# Nanobody mutations against KhpA

The target is the bacterial RNA-binding protein KhpA.

Target sequence: MAVTDAVELIVKMLVKYPEDVGIQVNSFEPEEEDLSQLDISLQVHPDDRGRVIGRRGKTINALRTVIKAAAVKSQQRINIEVLDN

Starting nanobody binder, numbered sequentially along the chain: QVQLVESGGGSVQAGGSLRLSCAASGNLSFILAYGWFRQAPGKEREGVAALKASDGSTYYADSVKGRFTVSLDNAKNTVYLQMNSLKPEDTALYYCAASQSINIRYILRPELYQYWGQGTQVTVSA

Modelled complex:
Amino acid sequence: MAVTDAVELIVKMLVKYPEDVGIQVNSFEPEEEDLSQLDISLQVHPDDRGRVIGRRGKTINALRTVIKAAAVKSQQRINIEVLDN
Amino acid sequence: QVQLVESGGGSVQAGGSLRLSCAASGNLSFILAYGWFRQAPGKEREGVAALKASDGSTYYADSVKGRFTVSLDNAKNTVYLQMNSLKPEDTALYYCAASQSINIRYILRPELYQYWGQGTQVTVSA
Repeated sequence: MAVTDAVELIVKMLVKYPEDVGIQVNSFEPEEEDLSQLDISLQVHPDDRGRVIGRRGKTINALRTVIKAAAVKSQQRINIEVLDN
Repeated sequence: QVQLVESGGGSVQAGGSLRLSCAASGNLSFILAYGWFRQAPGKEREGVAALKASDGSTYYADSVKGRFTVSLDNAKNTVYLQMNSLKPEDTALYYCAASQSINIRYILRPELYQYWGQGTQVTVSA
């Protein structure tokens, strides 16, 4: 199961409107010897942003922690952000 | 840096079949969806069929369900559209598209897609 599938699944379980969940992925290839970075952008219904972020960001940080642990063998830096609108 | 090249278009009589191919190249590791779109003269581009790259799930416009099948050959990085029981209203320029985004609500909407081929013409005569 790809890392993006795991993110999609977890977010759909957190939100009131799972049909509005979208994922966008950008990868930054290392130009020379840097580790690659995977940027994941989450789109959710506006009413769901608070559920995904959580109080003081605790929910989105927990998601980041779990996904980074799940991707440890890929040696990628994972960034996850929730998009406005 | 994704390139898409369609082929397989042509002219066919109603009731006939065609298979379109879309060869994908470049950095495909970030592609989450592939789609086929079509545009008839004087009409807006519309989604025809799409597939989720990770698991092969397929999605179709109501107008083509049961007649068209989208598939992906990962070994060849080629997306196919098998079109059966063709009708004159299927006449259009057909485009292959690819997206770094996945959102099932919008998987047949052109706005989800960042990479586009140049198109291949399909003409269905009565």

Every structure and outcome here is a computed prediction, untested by experiment.

## The target's strand edge

Binder F30 rests against target V25, S27 and L38, while binder I102 lies against target I23 and pairs with its backbone. What happens to binding with F to Y at position 30 and I to D at position 102?

Predicted binding deteriorates sharply, and the variant cannot be placed reliably. A charge beside greasy I23 may be costly, but either mutation could be responsible. The starting design stays.

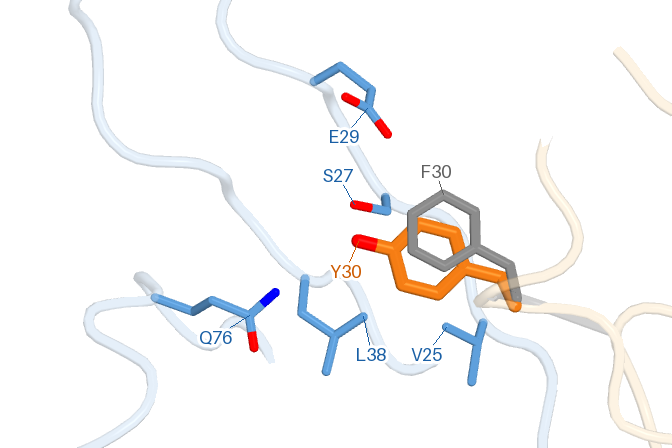
F to Y at position 30, overlaid on the earlier pose near target V25, S27 and L38, with the old side chain gray, the new one orange and the target blue. Dashes in these pictures mark polar contacts in a single prediction; the text follows the consensus of the predictions, so the two can differ.

Binder F30 covers that same patch, and binder N103 touches target G22. Do F to N at position 30 and N to Q at position 103 leave binding unchanged?

No, predicted binding goes up, making this the best design so far. N30 keeps V25 and hydrogen-bonds to target S27. Q103 lies along target D20, V21 and G22 and bonds to the D20 backbone, while binder R105 gains a backbone bond with target E19. Both amides seem to find polar partners, though their contributions cannot be separated.

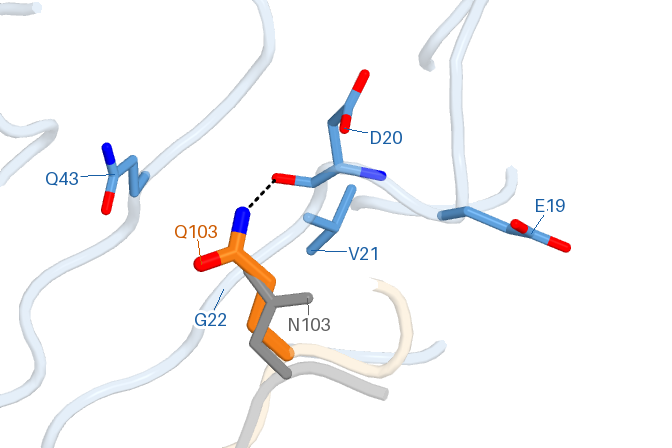
N to Q at position 103, beside target D20, V21 and G22.

Binder I102 pairs with target I23, binder R105 forms salt bridges with target E19 and D20, and binder Y106 has no lasting contact. How is recognition altered by I to Y at position 102, R to N at position 105 and Y to W at position 106?

Predicted recognition is essentially unchanged, and the mutations are not kept. Y102 preserves the backbone pairing and touches target E8, N105 substitutes hydrogen bonds for the salt bridges, and W106 stays uninvolved. Binder K52 also gains a bridge to target D5, so gains and losses may cancel.

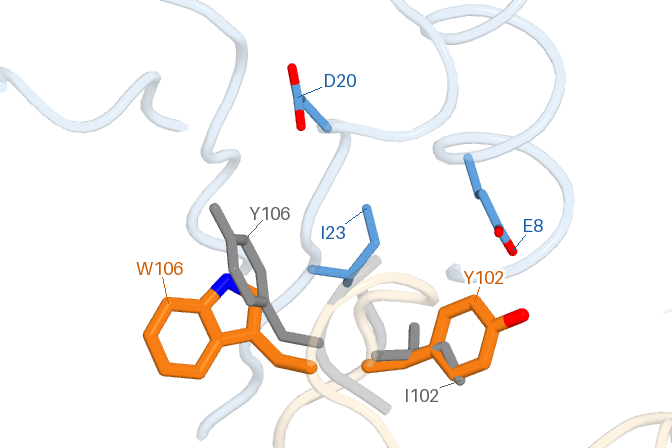
I to Y at position 102 and Y to W at position 106, with target E8, D20 and I23.

Binder S101 sits against target Q24. Does S to L at position 101 help or harm?

It harms predicted binding greatly, leaving no dependable pose, and is dropped. Leucine's bulk may be awkward beside the backbone pairing in this version of the loop.

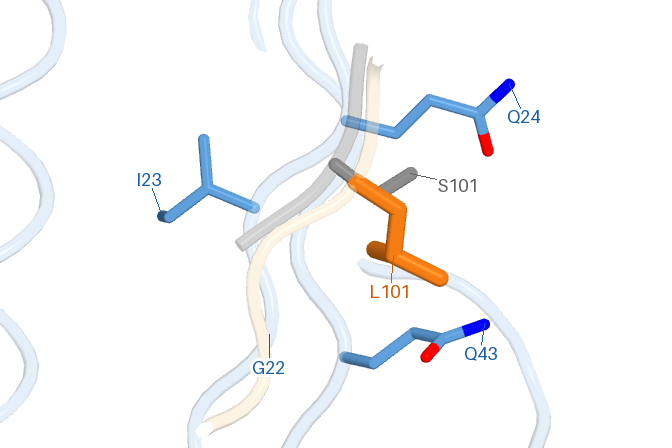
S to L at position 101, near target I23 and Q24.

Binder I102 offers target I23 both a backbone bond and a nonpolar side chain. What is the binding outcome of I to R at position 102?

Binding is predicted to be badly impaired, with no credible placement, so I102 stays. Tyrosine was tolerated here and aspartate was part of a large loss, suggesting that this spot prefers uncharged side chains with a hydrophobic surface.

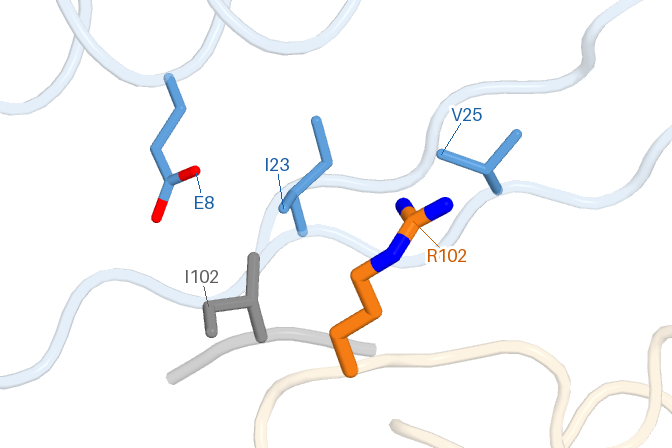
I to R at position 102, with target E8, I23 and V25.

## The charged helix and its neighbors

Binder K52 forms a salt bridge with target E8 but lies near the like charge of target K12. Is K to N at position 52 a good idea or a bad one?

A bad one: predicted affinity plunges and the pose becomes uncertain. Asparagine is short and neutral, and losing the attraction to E8 probably outweighs any relief from K12. K52 stays.

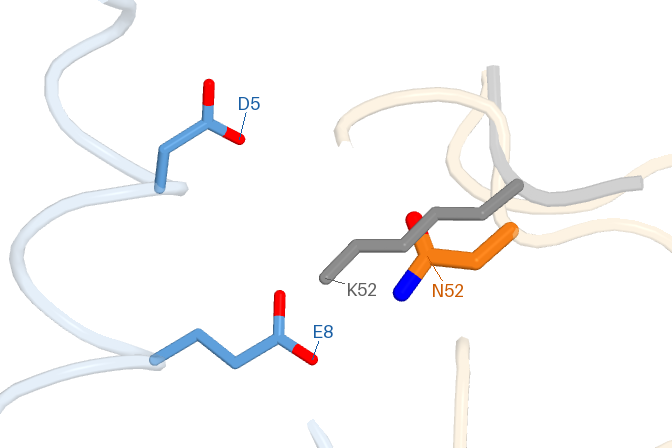
K to N at position 52, facing target D5 and E8.

Binder I104 only grazes target K12, E19 and V21. What happens to binding with I to Q at position 104?

Binding probably improves, and this becomes the best design so far. Q104 makes equally faint contact, so its own contacts do not explain the gain, although an amide may suit these charged surroundings. Elsewhere, binder N30 reaches target N26, and binder K52 escapes K12 and adds a bridge to target D5.

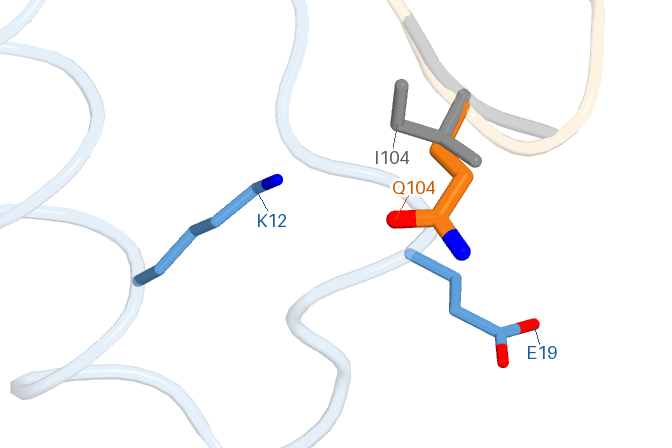
I to Q at position 104, near target K12 and E19.

Binder Q100 hydrogen-bonds to target N26 and the V25 backbone, Q103 bonds to the target's D20 backbone, and Q104 skims target K12, E19 and V21. Do Q to N at position 100, Q to I at position 103 and Q to D at position 104 leave binding unchanged?

Yes, it is predicted to be about the same, so nothing is adopted. N100 keeps its bonds, while I103 stays in contact without one. D104 bridges to K12 but approaches the negative target E8, and binder K52 and S54 both lose their links to target D5. The new attraction may simply offset these costs.

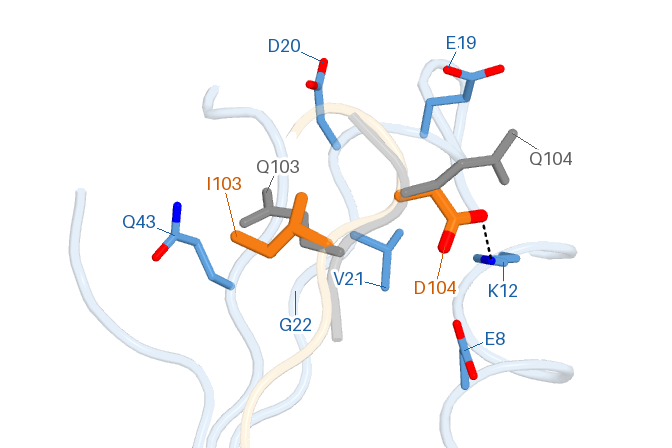
Q to I at position 103 and Q to D at position 104, with target E8, K12, D20 and G22.

Binder S101 still touches target Q24. With Q104 now in the binder, how does S to L at position 101 alter recognition?

Predicted recognition worsens greatly, and serine stays. This time the variant has a pose, with L101 against Q24, but the contacts do not account for the loss.

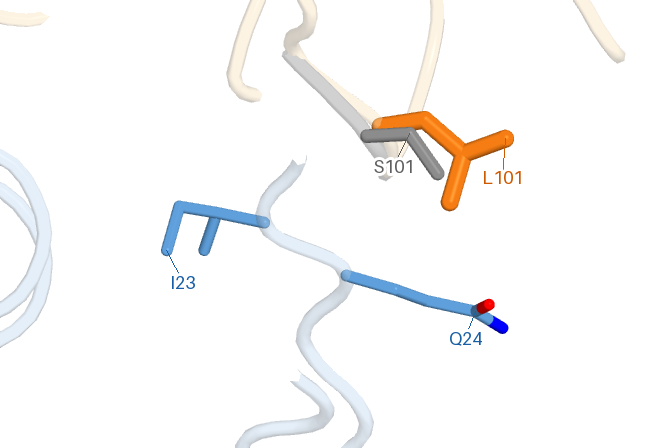
S to L at position 101, beside target I23 and Q24.

Binder S54 hydrogen-bonds to target D5. Does S to T at position 54 help or harm?

Neither, by prediction, and the variant is set aside. Threonine retains the hydroxyl and the bond to D5, and its extra methyl group appears to add little.

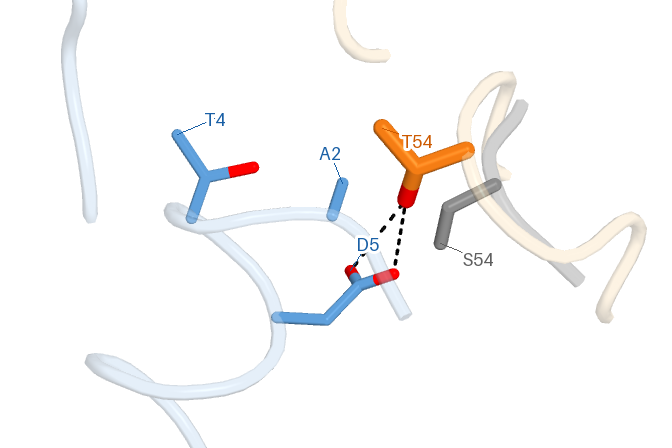
S to T at position 54, near target A2, T4 and D5.

## Across the binding loops

Binder N30 bonds to target S27, binder L32 nestles against target I23 and V25, and binder R105 bridges to target E19 and D20. What is the outcome of N to D at position 30, L to Y at position 32 and R to K at position 105?

Predicted binding is severely impaired, no trustworthy pose emerges, and the mutations are discarded. Lysine conserves the charge, so a new acid near this acidic target or a bulky ring at the hydrophobic patch seems more suspect, but none is isolated.

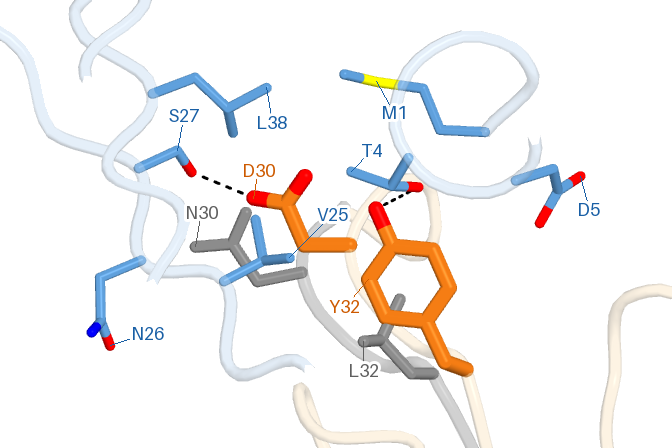
N to D at position 30 and L to Y at position 32, with target V25, N26 and S27.

Binder S54 bonds to target D5, Q100 bonds to target V25 and N26, and Y106 has no persistent partner. Are S to T at position 54, Q to N at position 100 and Y to S at position 106 a good idea together?

They are: predicted affinity rises, and all carry forward in the best design so far. T54 keeps D5 and touches target A2, N100 holds V25 but loses N26, and S106 remains out of contact. Binder D55 now sits near the like charge of D5. These shifts do not clearly explain the gain, and T54 alone made no difference.

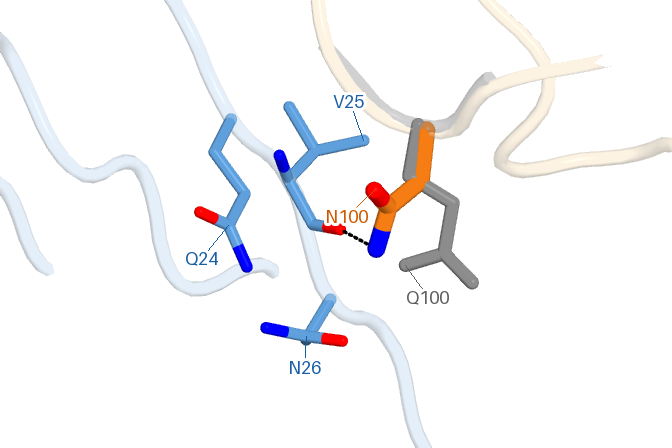
Q to N at position 100, beside target Q24, V25 and N26.

Binder K52 bridges to target D5 and E8, T54 contacts target A2 and D5, and Q103 bonds to the target's D20 backbone. What happens with K to R at position 52, T to S at position 54 and Q to F at position 103?

Predicted binding deteriorates steeply, and the variant is dropped. R52 keeps E8 but loses D5 and nears target K12, while S54 scarcely reaches D5. F103 lies against target G22 and Q43 without the hydrogen bond, and binder I102 no longer rests against target I23. Loosening at both helix and strand probably adds up.

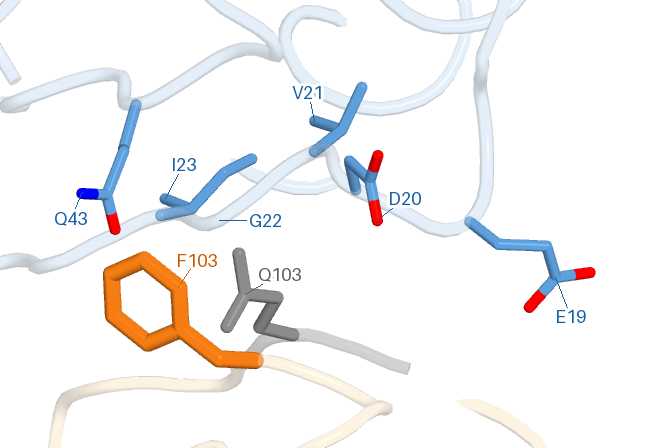
Q to F at position 103, with target D20, G22 and Q43.

Binder K52 holds target D5 and E8, S101 touches target Q24, and Q103 lines target D20 through G22. Do K to R at position 52, S to I at position 101 and Q to I at position 103 leave binding unchanged?

No, predicted binding goes far down, and none is kept. R52 again loses D5 and approaches target K12. I101 touches Q24, I103 gives up V21 and the D20 bond, and binder I102 again loses its close fit against target I23. Arginine is a shared suspect, but both variants also remove the amide at position 103.

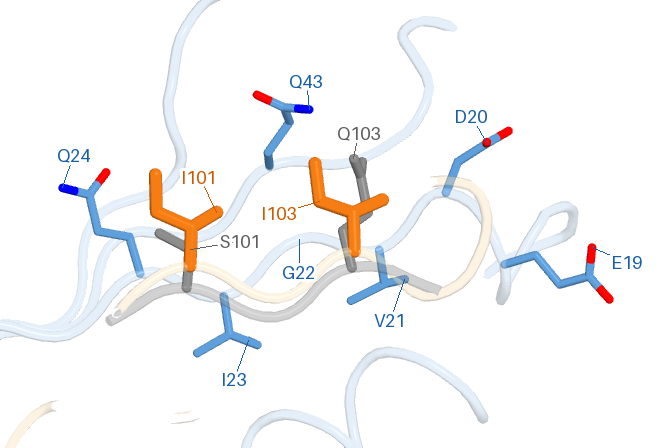
S to I at position 101 and Q to I at position 103, along target D20 through Q24.

## Along the target's E19 to V25 stretch

Binder S101 lies against target Q24. In the design carrying T54, N100 and S106, how does S to L at position 101 alter recognition?

Predicted recognition is about level, so serine remains. L101 touches Q24 as before. Its cost evidently depends on the rest of the binder, in a way the contacts do not reveal.

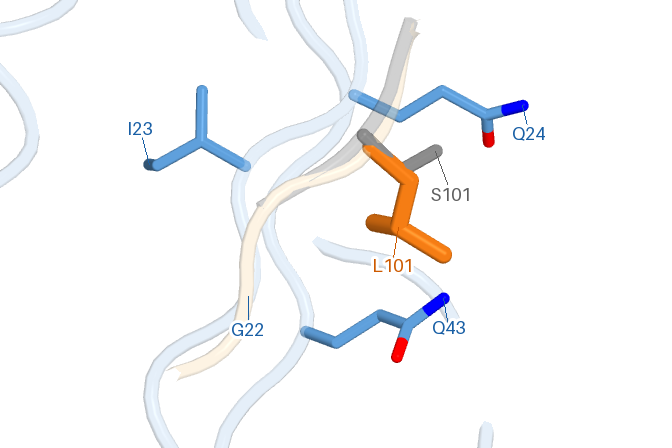
S to L at position 101, with target G22, I23 and Q24.

Binder L32 contacts target I23 and V25, and binder R105 bridges to target E19 and D20. Do L to F at position 32 and R to D at position 105 help or harm?

They harm predicted binding greatly, give no reliable pose and are discarded. Neutral asparagine was tolerated at position 105, but aspartate would face acidic partners and probably be repelled. The larger F32 could also contribute.

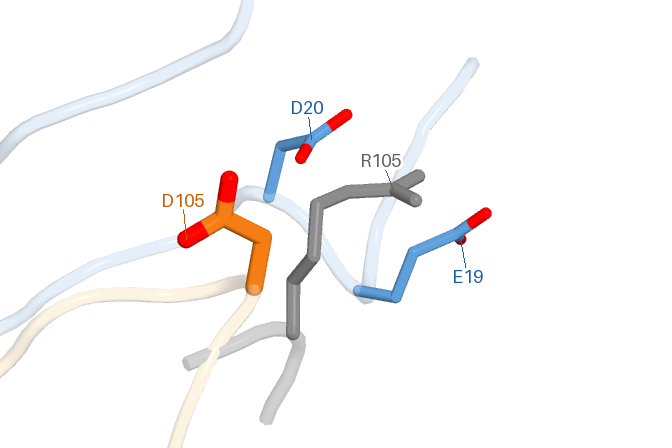
R to D at position 105, overlaid on the earlier pose beside target E19 and D20.

Binder S101 meets target Q24. What is the binding outcome of S to N at position 101?

Predicted binding is heavily impaired, so serine stays. N101 still touches Q24, while binder S29 gains a bond to target S27 and binder K52 loses its bridge to target D5. The binder may shift slightly, but the cause is unclear.

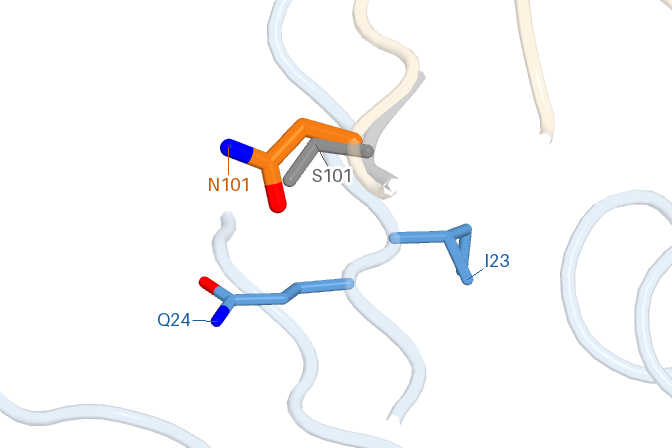
S to N at position 101, near target I23 and Q24.

Binder L32 fits against target I23 and V25. Is L to Y at position 32, on its own, a good idea or a bad one?

A bad one: predicted binding collapses, no convincing pose remains, and leucine stays. Every variant with an aromatic ring here has fared poorly, suggesting that the patch needs a smaller, aliphatic side chain.

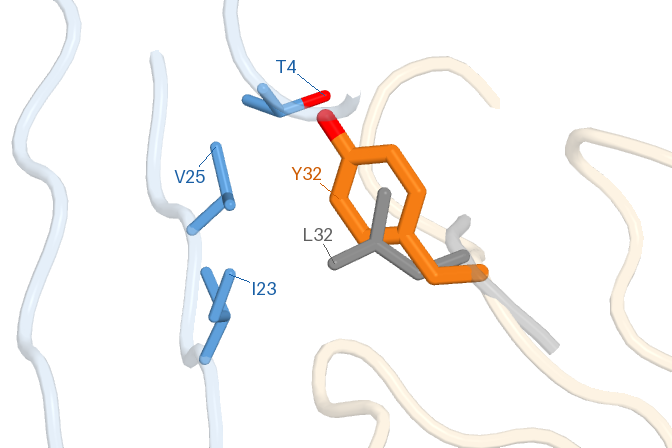
L to Y at position 32, with target T4, I23 and V25.

Binder N100 pairs backbones with target V25 and makes a further hydrogen bond to that backbone. What happens with N to S at position 100?

Binding probably stays level, and the mutation is not adopted. S100 retains the pairing, although the extra bond disappears, as does the bond from binder N30 to target S27. The main chain seems to do most of the work here.

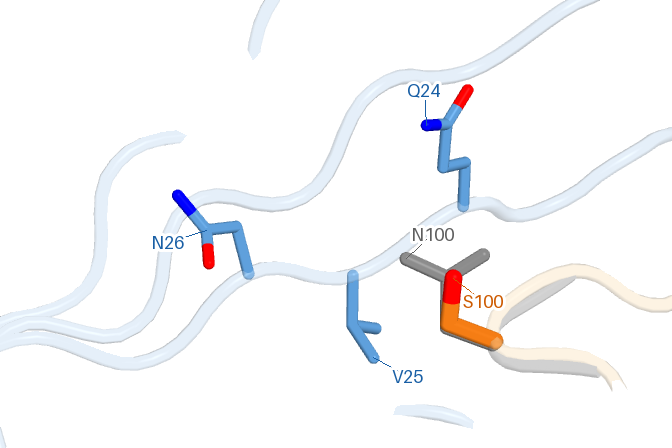
N to S at position 100, beside target Q24, V25 and N26.

## What the predictions favor

Which design is best overall?

It carries N30, T54, N100, Q103, Q104 and S106. It is predicted to bind far better than the starting nanobody, with moderate confidence in the modelled interface.

Its sequence: QVQLVESGGGSVQAGGSLRLSCAASGNLSNILAYGWFRQAPGKEREGVAALKATDGSTYYADSVKGRFTVSLDNAKNTVYLQMNSLKPEDTALYYCAASNSIQQRSILRPELYQYWGQGTQVTVSA

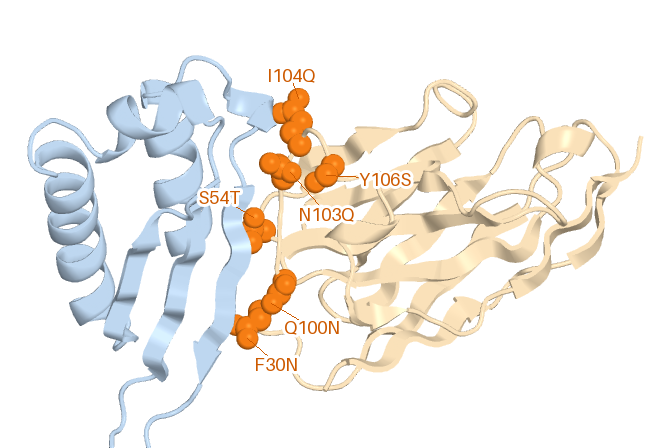
The whole final complex, with the target pale blue, the binder pale orange and the side chains that differ from the start as orange spheres.

What does KhpA want from a binder?

The predictions favor a CDR3 loop whose backbone pairs with target V25, I23 and E19 through binder positions 100, 102 and 105. Position 100 accepts several polar side chains, serine is safest at 101, and 102 suits an uncharged, hydrophobic residue. Glutamine fits at 103 and 104, and arginine at 105 complements target E19 and D20.

In CDR1, they favor leucine at 32 against target I23 and V25, with asparagine at 30 beside target S27. In CDR2, they favor lysine at 52 for target D5 and E8, and a hydroxyl at 54 for D5.

They argue against aromatic rings at 32, replacing K52, charge at 102 and, less certainly, larger residues at 101 or an acid at 105.